# Binder design against a WYL domain-containing protein from Nitrospirota

Target sequence, possibly one domain of the protein: MVTSYDIWQVVTNAIQETKIVMLSYRKQNGEIVSHQVVPIDILVRMRTDGRRVEYLFGHRLDFPFRERGGRTERSFLLEKILAIRATEHRFHPTEYVDLTSTQPRWFIPRKWAEQIKKVA

Starting minibinder, 68 residues: MTLKEFIEKYRKLMSPEIYNLLKKALKDNADYYIMDDGNGDVIWKGKLYQIEVKDGKVKVTEDDFYIQ

Predicted starting complex, target first:
């Protein structure tokens, strides 16, 4: 069982290095699945009952079009992530976020705007 | 529990508006995490819907999920 601290470290490094992650996840029906995910951020919320919940927000790359309803955005509750690792495969941030305007307010720091700067 | 199980279990405690919201979210394959006591989250179309069963009713509190 991976810890929340370990997930934060893997996701932070993968975001900064633009690496796709592979994760194993326990769905609410009990099924264990594995996905390739483009990590975008970790979103933290306080529930009305006082619980802190943390979601990995990203794009899932490997499910059939019909199941995703034409969208790839998925949110993974960190406590349901059983394992996660960065792969050697990279992604290009501009395929997933608009970096040409005011910088998005990321929770996890990254230098994507600088990394994609064109060489003239 | 799954969102389908939640809807089936608590259908009679839902307003028509809440029932319709959750049915559409289920059909649209929304992400969710729902505990066995009925407290949970449904994440759909950029919103976080905090669900609880309180005072004999299903209550839903809406919040923005992501600001990008």
């Amino acid at each position: 069982m991976v810890t929340s601290y370990d997930i934060w470290q893997v996701v932070t490094n993968a975001i900064q290095e633009t690496k796709i992650v592979m994760l194993s996840y326990r769905k609410q029906n009990g099924e264990i699945v594995s996905h390739q995910v483009v990590p975008i951020d970790i979103l933290v919320r306080m529930r009305t009952d006082g619980r802190r919940v943390e979601y990995l927000f990203g794009h899932r790359l490997d499910f059939p079009f019909r199941e995703r309803g034409g969208r790839t955005e998925r949110s993974f509750l960190l406590e349901k992530i059983l394992a996660i690792r960065a792969t050697e495969h990279r992604f290009h941030p501009t395929e997933y976020v608009d970096l040409t305007s005011t910088q998005p307010r990321w929770f996890i720091p990254r230098k994507w705007a600088e990394q994609i700067k064109k060489v003239a | 529990m799954t969102l389908k199980e939640f809807i089936e279990k608590y259908r009679k405690l839902m307003s028509p508006e809440i029932y319709n919201l959750l049915k559409k979210a289920l059909k649209d394959n929304a992400d969710y995490y729902i505990m066995d006591d009925g407290n949970g989250d449904v994440i759909w179309k950029g919103k976080l819907y905090q669900i609880e069963v309180k005072d004999g009713k299903v209550k839903v509190t809406e919040d923005d999920f992501y600001i990008q």

The site lay mostly on the target's strands. It combined basic residues (R45, R47, R51, R74 and K80) with hydrophobic and aromatic ones (L43, Y55, F57 and L77), while loops supplied polar Q28, N29 and T48. All structures and outcomes here were computed rather than measured, with each effect reflecting how a predicted interface was rated. Each mutant was made from the current lead and compared with it.

1. The binder first received P16K and Y33D. P16, in helix 2, had no steady target contact, while Y33, in strand 1, lay against target Q28, L77 and K80 and hydrogen-bonded to E79. The modelled interface improved, and both swaps were kept. Despite nearby target E79, D33 formed salt bridges with R47 and K80. An acid plausibly suited these basic neighbours, though neither swap was tested alone.

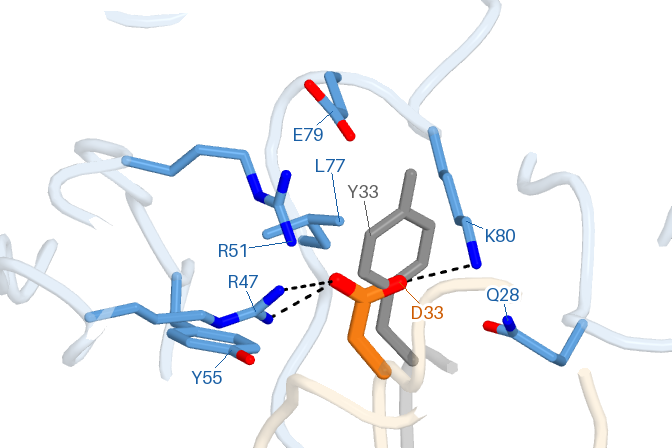
Y33D near target R47, L77, E79 and K80, with the old side chain gray, the new one orange and target residues blue. Dashes in these pictures mark polar contacts in a single prediction; the description keeps to bonds found in a majority of the models.

2. D31G and Y32W changed strand 1. Binder D31 had formed a salt bridge with target R74 and a hydrogen bond to the S75 backbone, while Y32 touched target Q28. The mutant ranked far lower and had no reliable pose. Losing the acid or enlarging the ring could have been responsible.

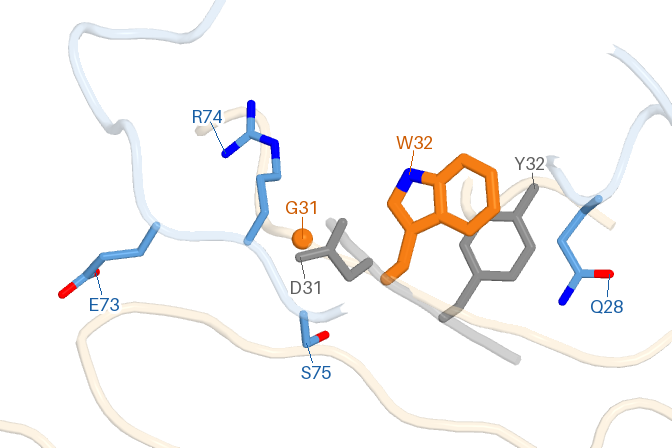
D31G and Y32W beside target Q28, R74 and S75.

3. This mutant combined D31A, D41E and Q50I. Binder D31 had engaged target R74 and S75, and Q50 had touched target T48. Binder D41, in strand 2, had paired with target R45 and R47 and hydrogen-bonded to Y55. The modelled interface deteriorated sharply, leaving the binder's position uncertain. Disrupted charge pairing seemed likely, but no single swap could be blamed.

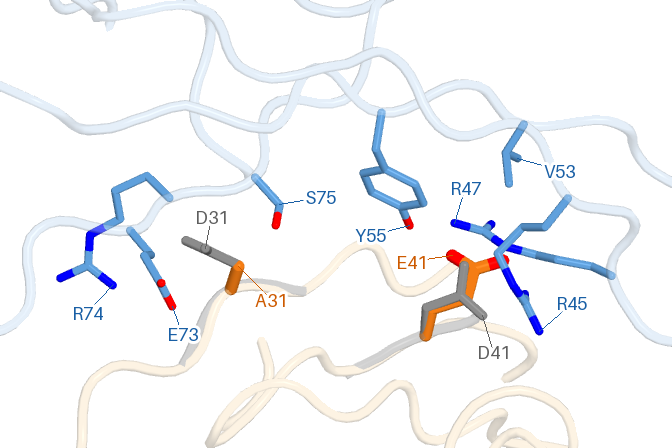
D41E and D31A, laid onto the earlier pose, near target R45, R47, Y55 and R74.

4. M35A shortened a strand 1 side chain that had rested against target R51. It ranked higher and became the current lead. Alanine only grazed R51, and binder T2 gained contact with target Q28. Less bulk may have let the neighbouring structure settle.

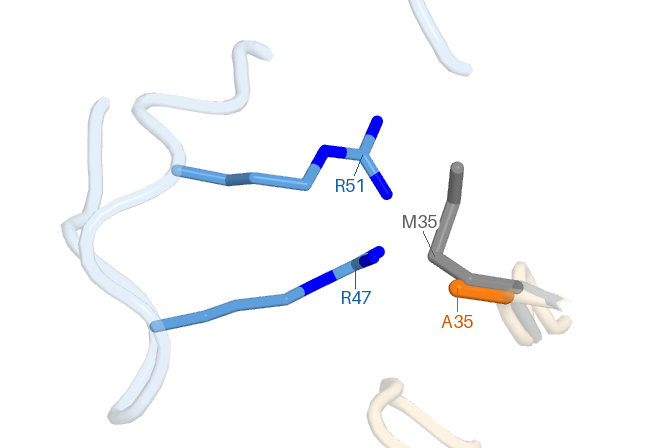
M35A beside target R47 and R51.

5. M1S replaced the binder's first residue, whose backbone had hydrogen-bonded to target Q28. The mutant ranked far lower. The pose shifted, S1 had no steady partner, and binder T2 lost target Q28 and N29. Why this swap moved the binder was unclear.

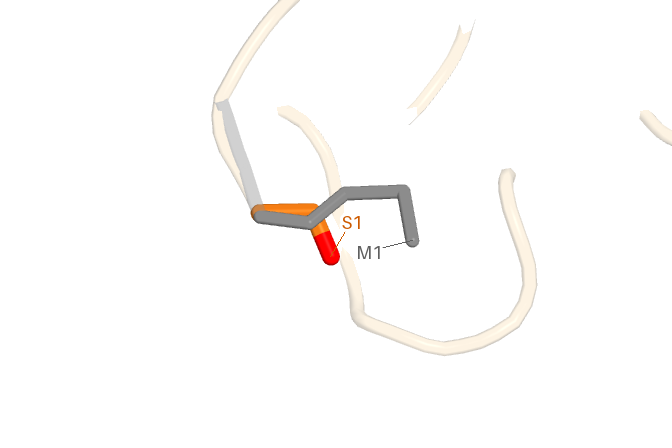
M1S, with the old binder laid onto the new pose and no target residue close enough to draw.

6. A35E put an acid where alanine had brushed target R51. The modelled interface deteriorated greatly. E35 formed a salt bridge with R51, but binder D31 lost its bridge to target R74, and T2 lost target Q28 and N29. Like methionine, glutamate may have been too long here.

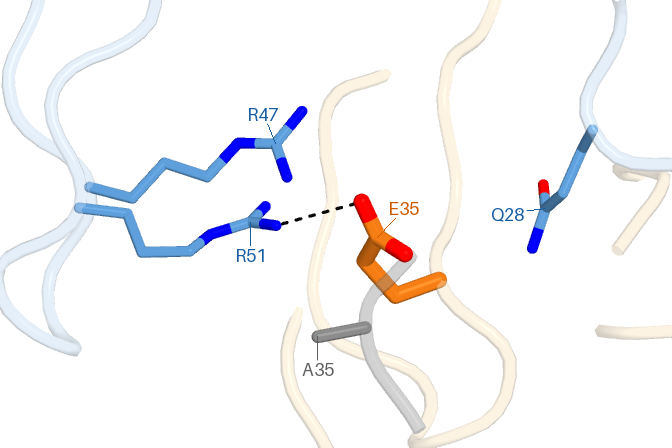
A35E near target Q28, R47 and R51.

7. In strand 2, I43Y replaced an isoleucine nestled against target Y55 and S75. This mutant ranked far below the current lead and could not be placed confidently. The larger ring probably did not fit.

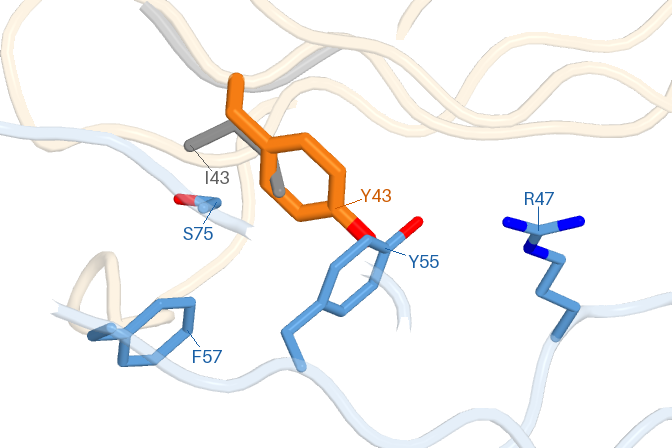
I43Y, laid onto the earlier pose, near target Y55, F57 and S75.

8. The binder swaps N29Y, A35M and E52Q came together. The N29 backbone had hydrogen-bonded to target R74, A35 had grazed target R51, and E52 had hydrogen-bonded to target T48. A large deterioration followed, with no dependable pose. Restoring methionine reversed an earlier gain, but the other swaps may also have mattered.

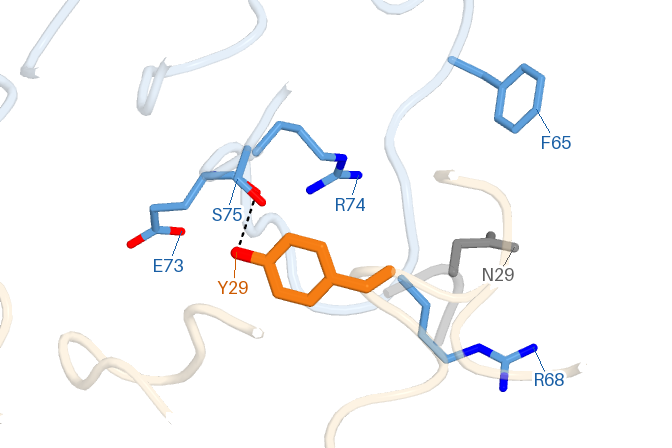
N29Y near target E73, R74 and S75.

9. D41Y exchanged the binder acid that had engaged target R45, R47 and Y55. The mutant ranked much lower, and its placement was unresolved. A bulky, neutral ring presumably could not replace a compact negative charge beside the arginines.

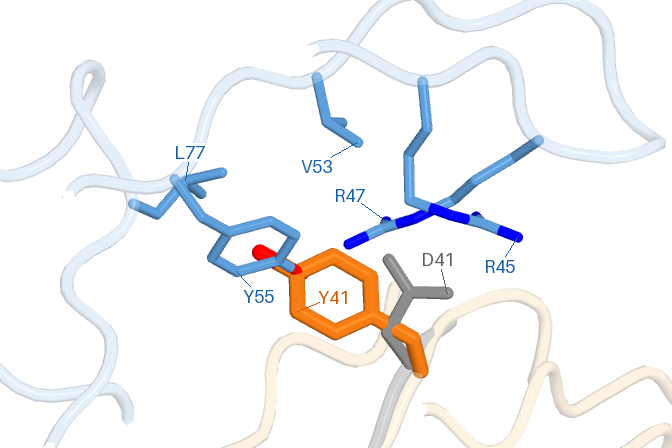
D41Y, laid onto the earlier pose, near target R45, R47 and Y55.

10. M1S and A35E were combined, at positions that had made a backbone hydrogen bond to target Q28 and light contact with target R51. The modelled interface deteriorated severely, with no trustworthy pose. Each swap had fared badly alone, and neither rescued the other.

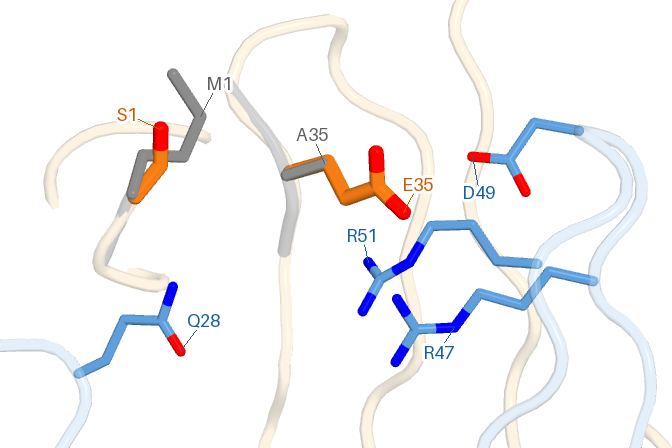
A35E and M1S, laid onto the earlier pose, near target Q28 and R51.

11. A30G and I34R altered a loop residue that had skimmed target R74 and a strand 1 residue whose backbone had hydrogen-bonded to target Q28. The pair ranked far lower and gave no reliable pose. Glycine may have loosened the loop, or arginine may have been repelled by the basic site.

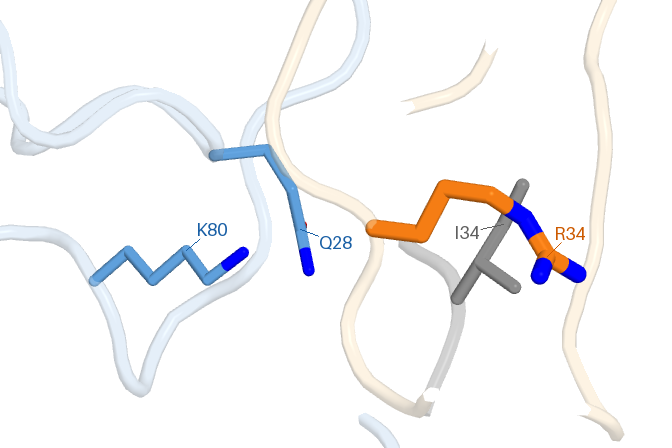
I34R, laid onto the earlier pose, near target Q28 and K80.

12. E52M replaced the strand 3 glutamate that had hydrogen-bonded to target T48. The modelled interface deteriorated sharply. Methionine touched T48 without that bond, and binder D41 lost its packing against target R45. The threonine apparently preferred a polar partner.

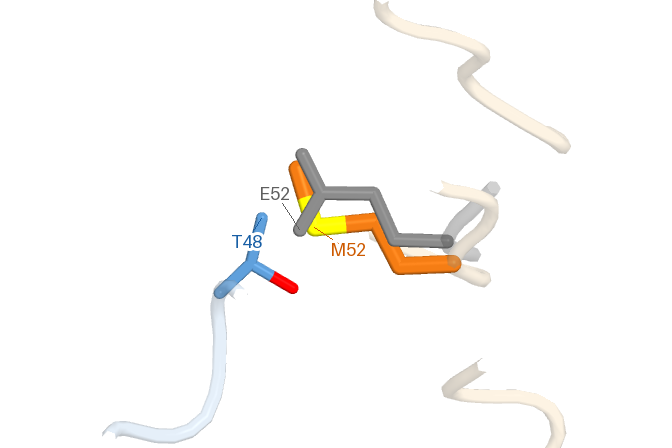
E52M beside target T48.

13. G40I added a branched side chain in strand 2, where glycine had scarcely reached target R47. It ranked far lower, with the binder's position uncertain. Crowding, or a backbone shape that needed glycine, could explain this.

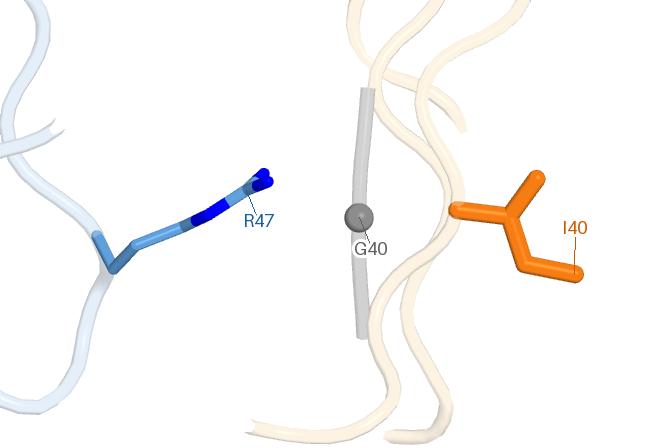
G40I beside target R47.

14. The binder next received M1S, N29E and I67P. The M1 and N29 backbones had hydrogen-bonded to target Q28 and R74, respectively, while I67, in the tail, had brushed target I40, D41, F57, P104 and W106. The modelled interface improved, and all three swaps were carried forward. P67 settled against target F57, while S1 and E29 only grazed their partners. Proline may have steadied the tail, but its effect was not isolated, and the contacts did not explain why M1S was now tolerated.

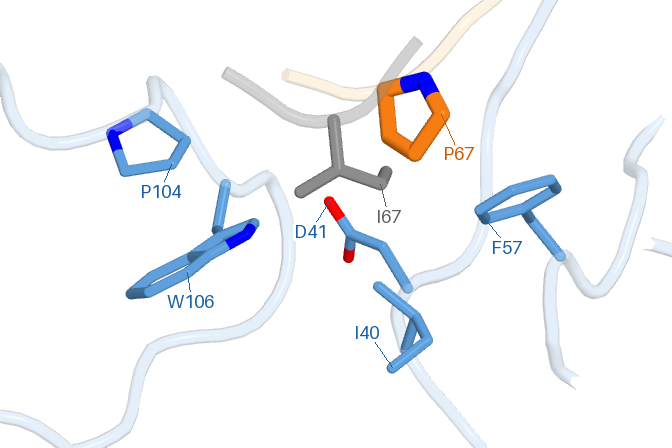
I67P near target F57, P104 and W106.

15. L48F enlarged a strand 3 residue that had leaned on target R45. Ranking higher, this mutant became the current lead. F48 reached target L43 and Y55 as well as R45, probably covering this hydrophobic patch more fully. Binder D63 gained a salt bridge with target R45 and Y66 a hydrogen bond to target D41, although binder F65 left target Y55 and S75.

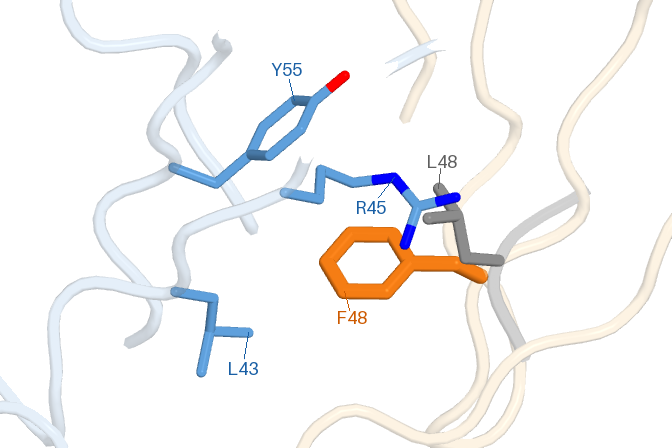
L48F beside target L43, R45 and Y55.

16. G40Q and D41Q changed adjacent binder residues, the glycine that had grazed target R47 and the acid that had engaged R45, R47 and Y55. The modelled interface deteriorated greatly, and no dependable pose emerged. Either added bulk or lost charge would fit the earlier results at these positions.

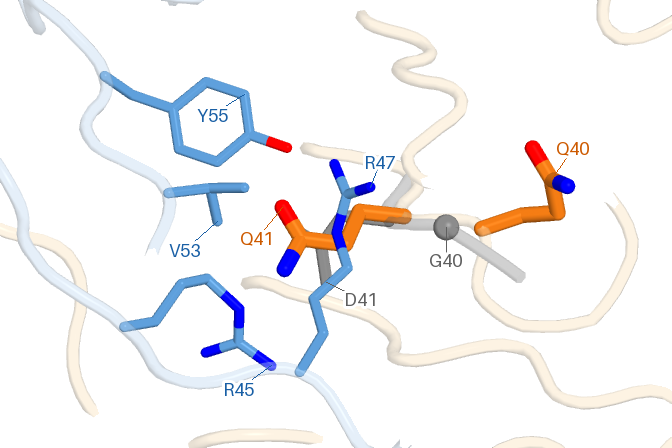
D41Q and G40Q, laid onto the earlier pose, near target R45, R47 and Y55.

17. A30S added a hydroxyl to the loop alanine that had lightly touched target R74. The mutant ranked lower. S30 had no steady partner, and binder E29 and D31 lost their bonds to R74. These losses seemingly outweighed gains elsewhere, such as binder P67 reaching target F107.

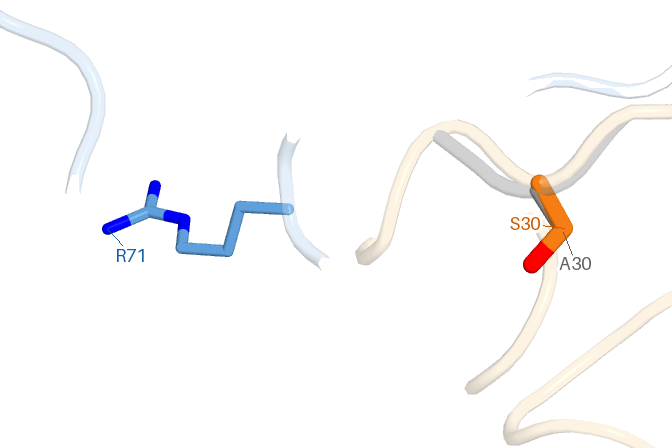
A30S near target R71.

Mutant 15 was the best design overall. It carried M1S, P16K, N29E, Y33D, M35A, L48F and I67P, ranked far higher than the start, and had a confidently predicted interface.

Final sequence: STLKEFIEKYRKLMSKEIYNLLKKALKDEADYDIADDGNGDVIWKGKFYQIEVKDGKVKVTEDDFYPQ

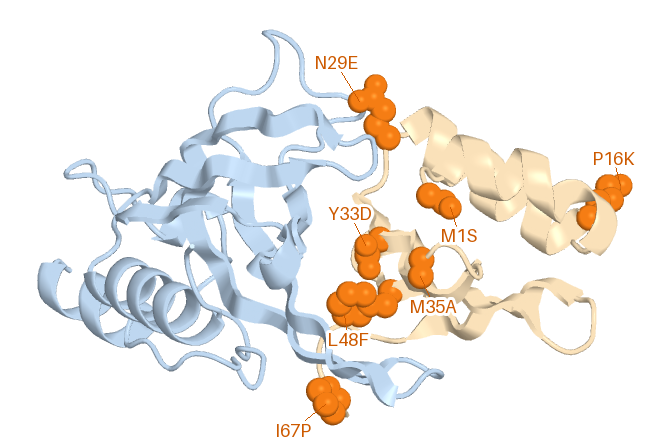
The final complex, with the target pale blue, the binder pale orange and side chains that differ from the start as orange spheres.

The predictions favored short acids facing the target's basic residues: binder D31 at R74, D33 among R47, R51 and K80, and binder D41 at R45 and R47. They also favored hydrophobic cover, with binder I43 on target Y55 and aromatic F48, F65 and Y66 around target L43. Y66 extended onto the target's P104 to F107 loop, though it and F65 were never varied. Polar partners, notably binder E52, suited target T48, and small residues were preferred at binder positions 30, 35 and 40.

The swaps to avoid, by these predictions, were bulky replacements at binder positions 40, 41 and 43, a hydroxyl at 30, a nonpolar residue at 52, and a long side chain at 35, even one that offered a salt bridge.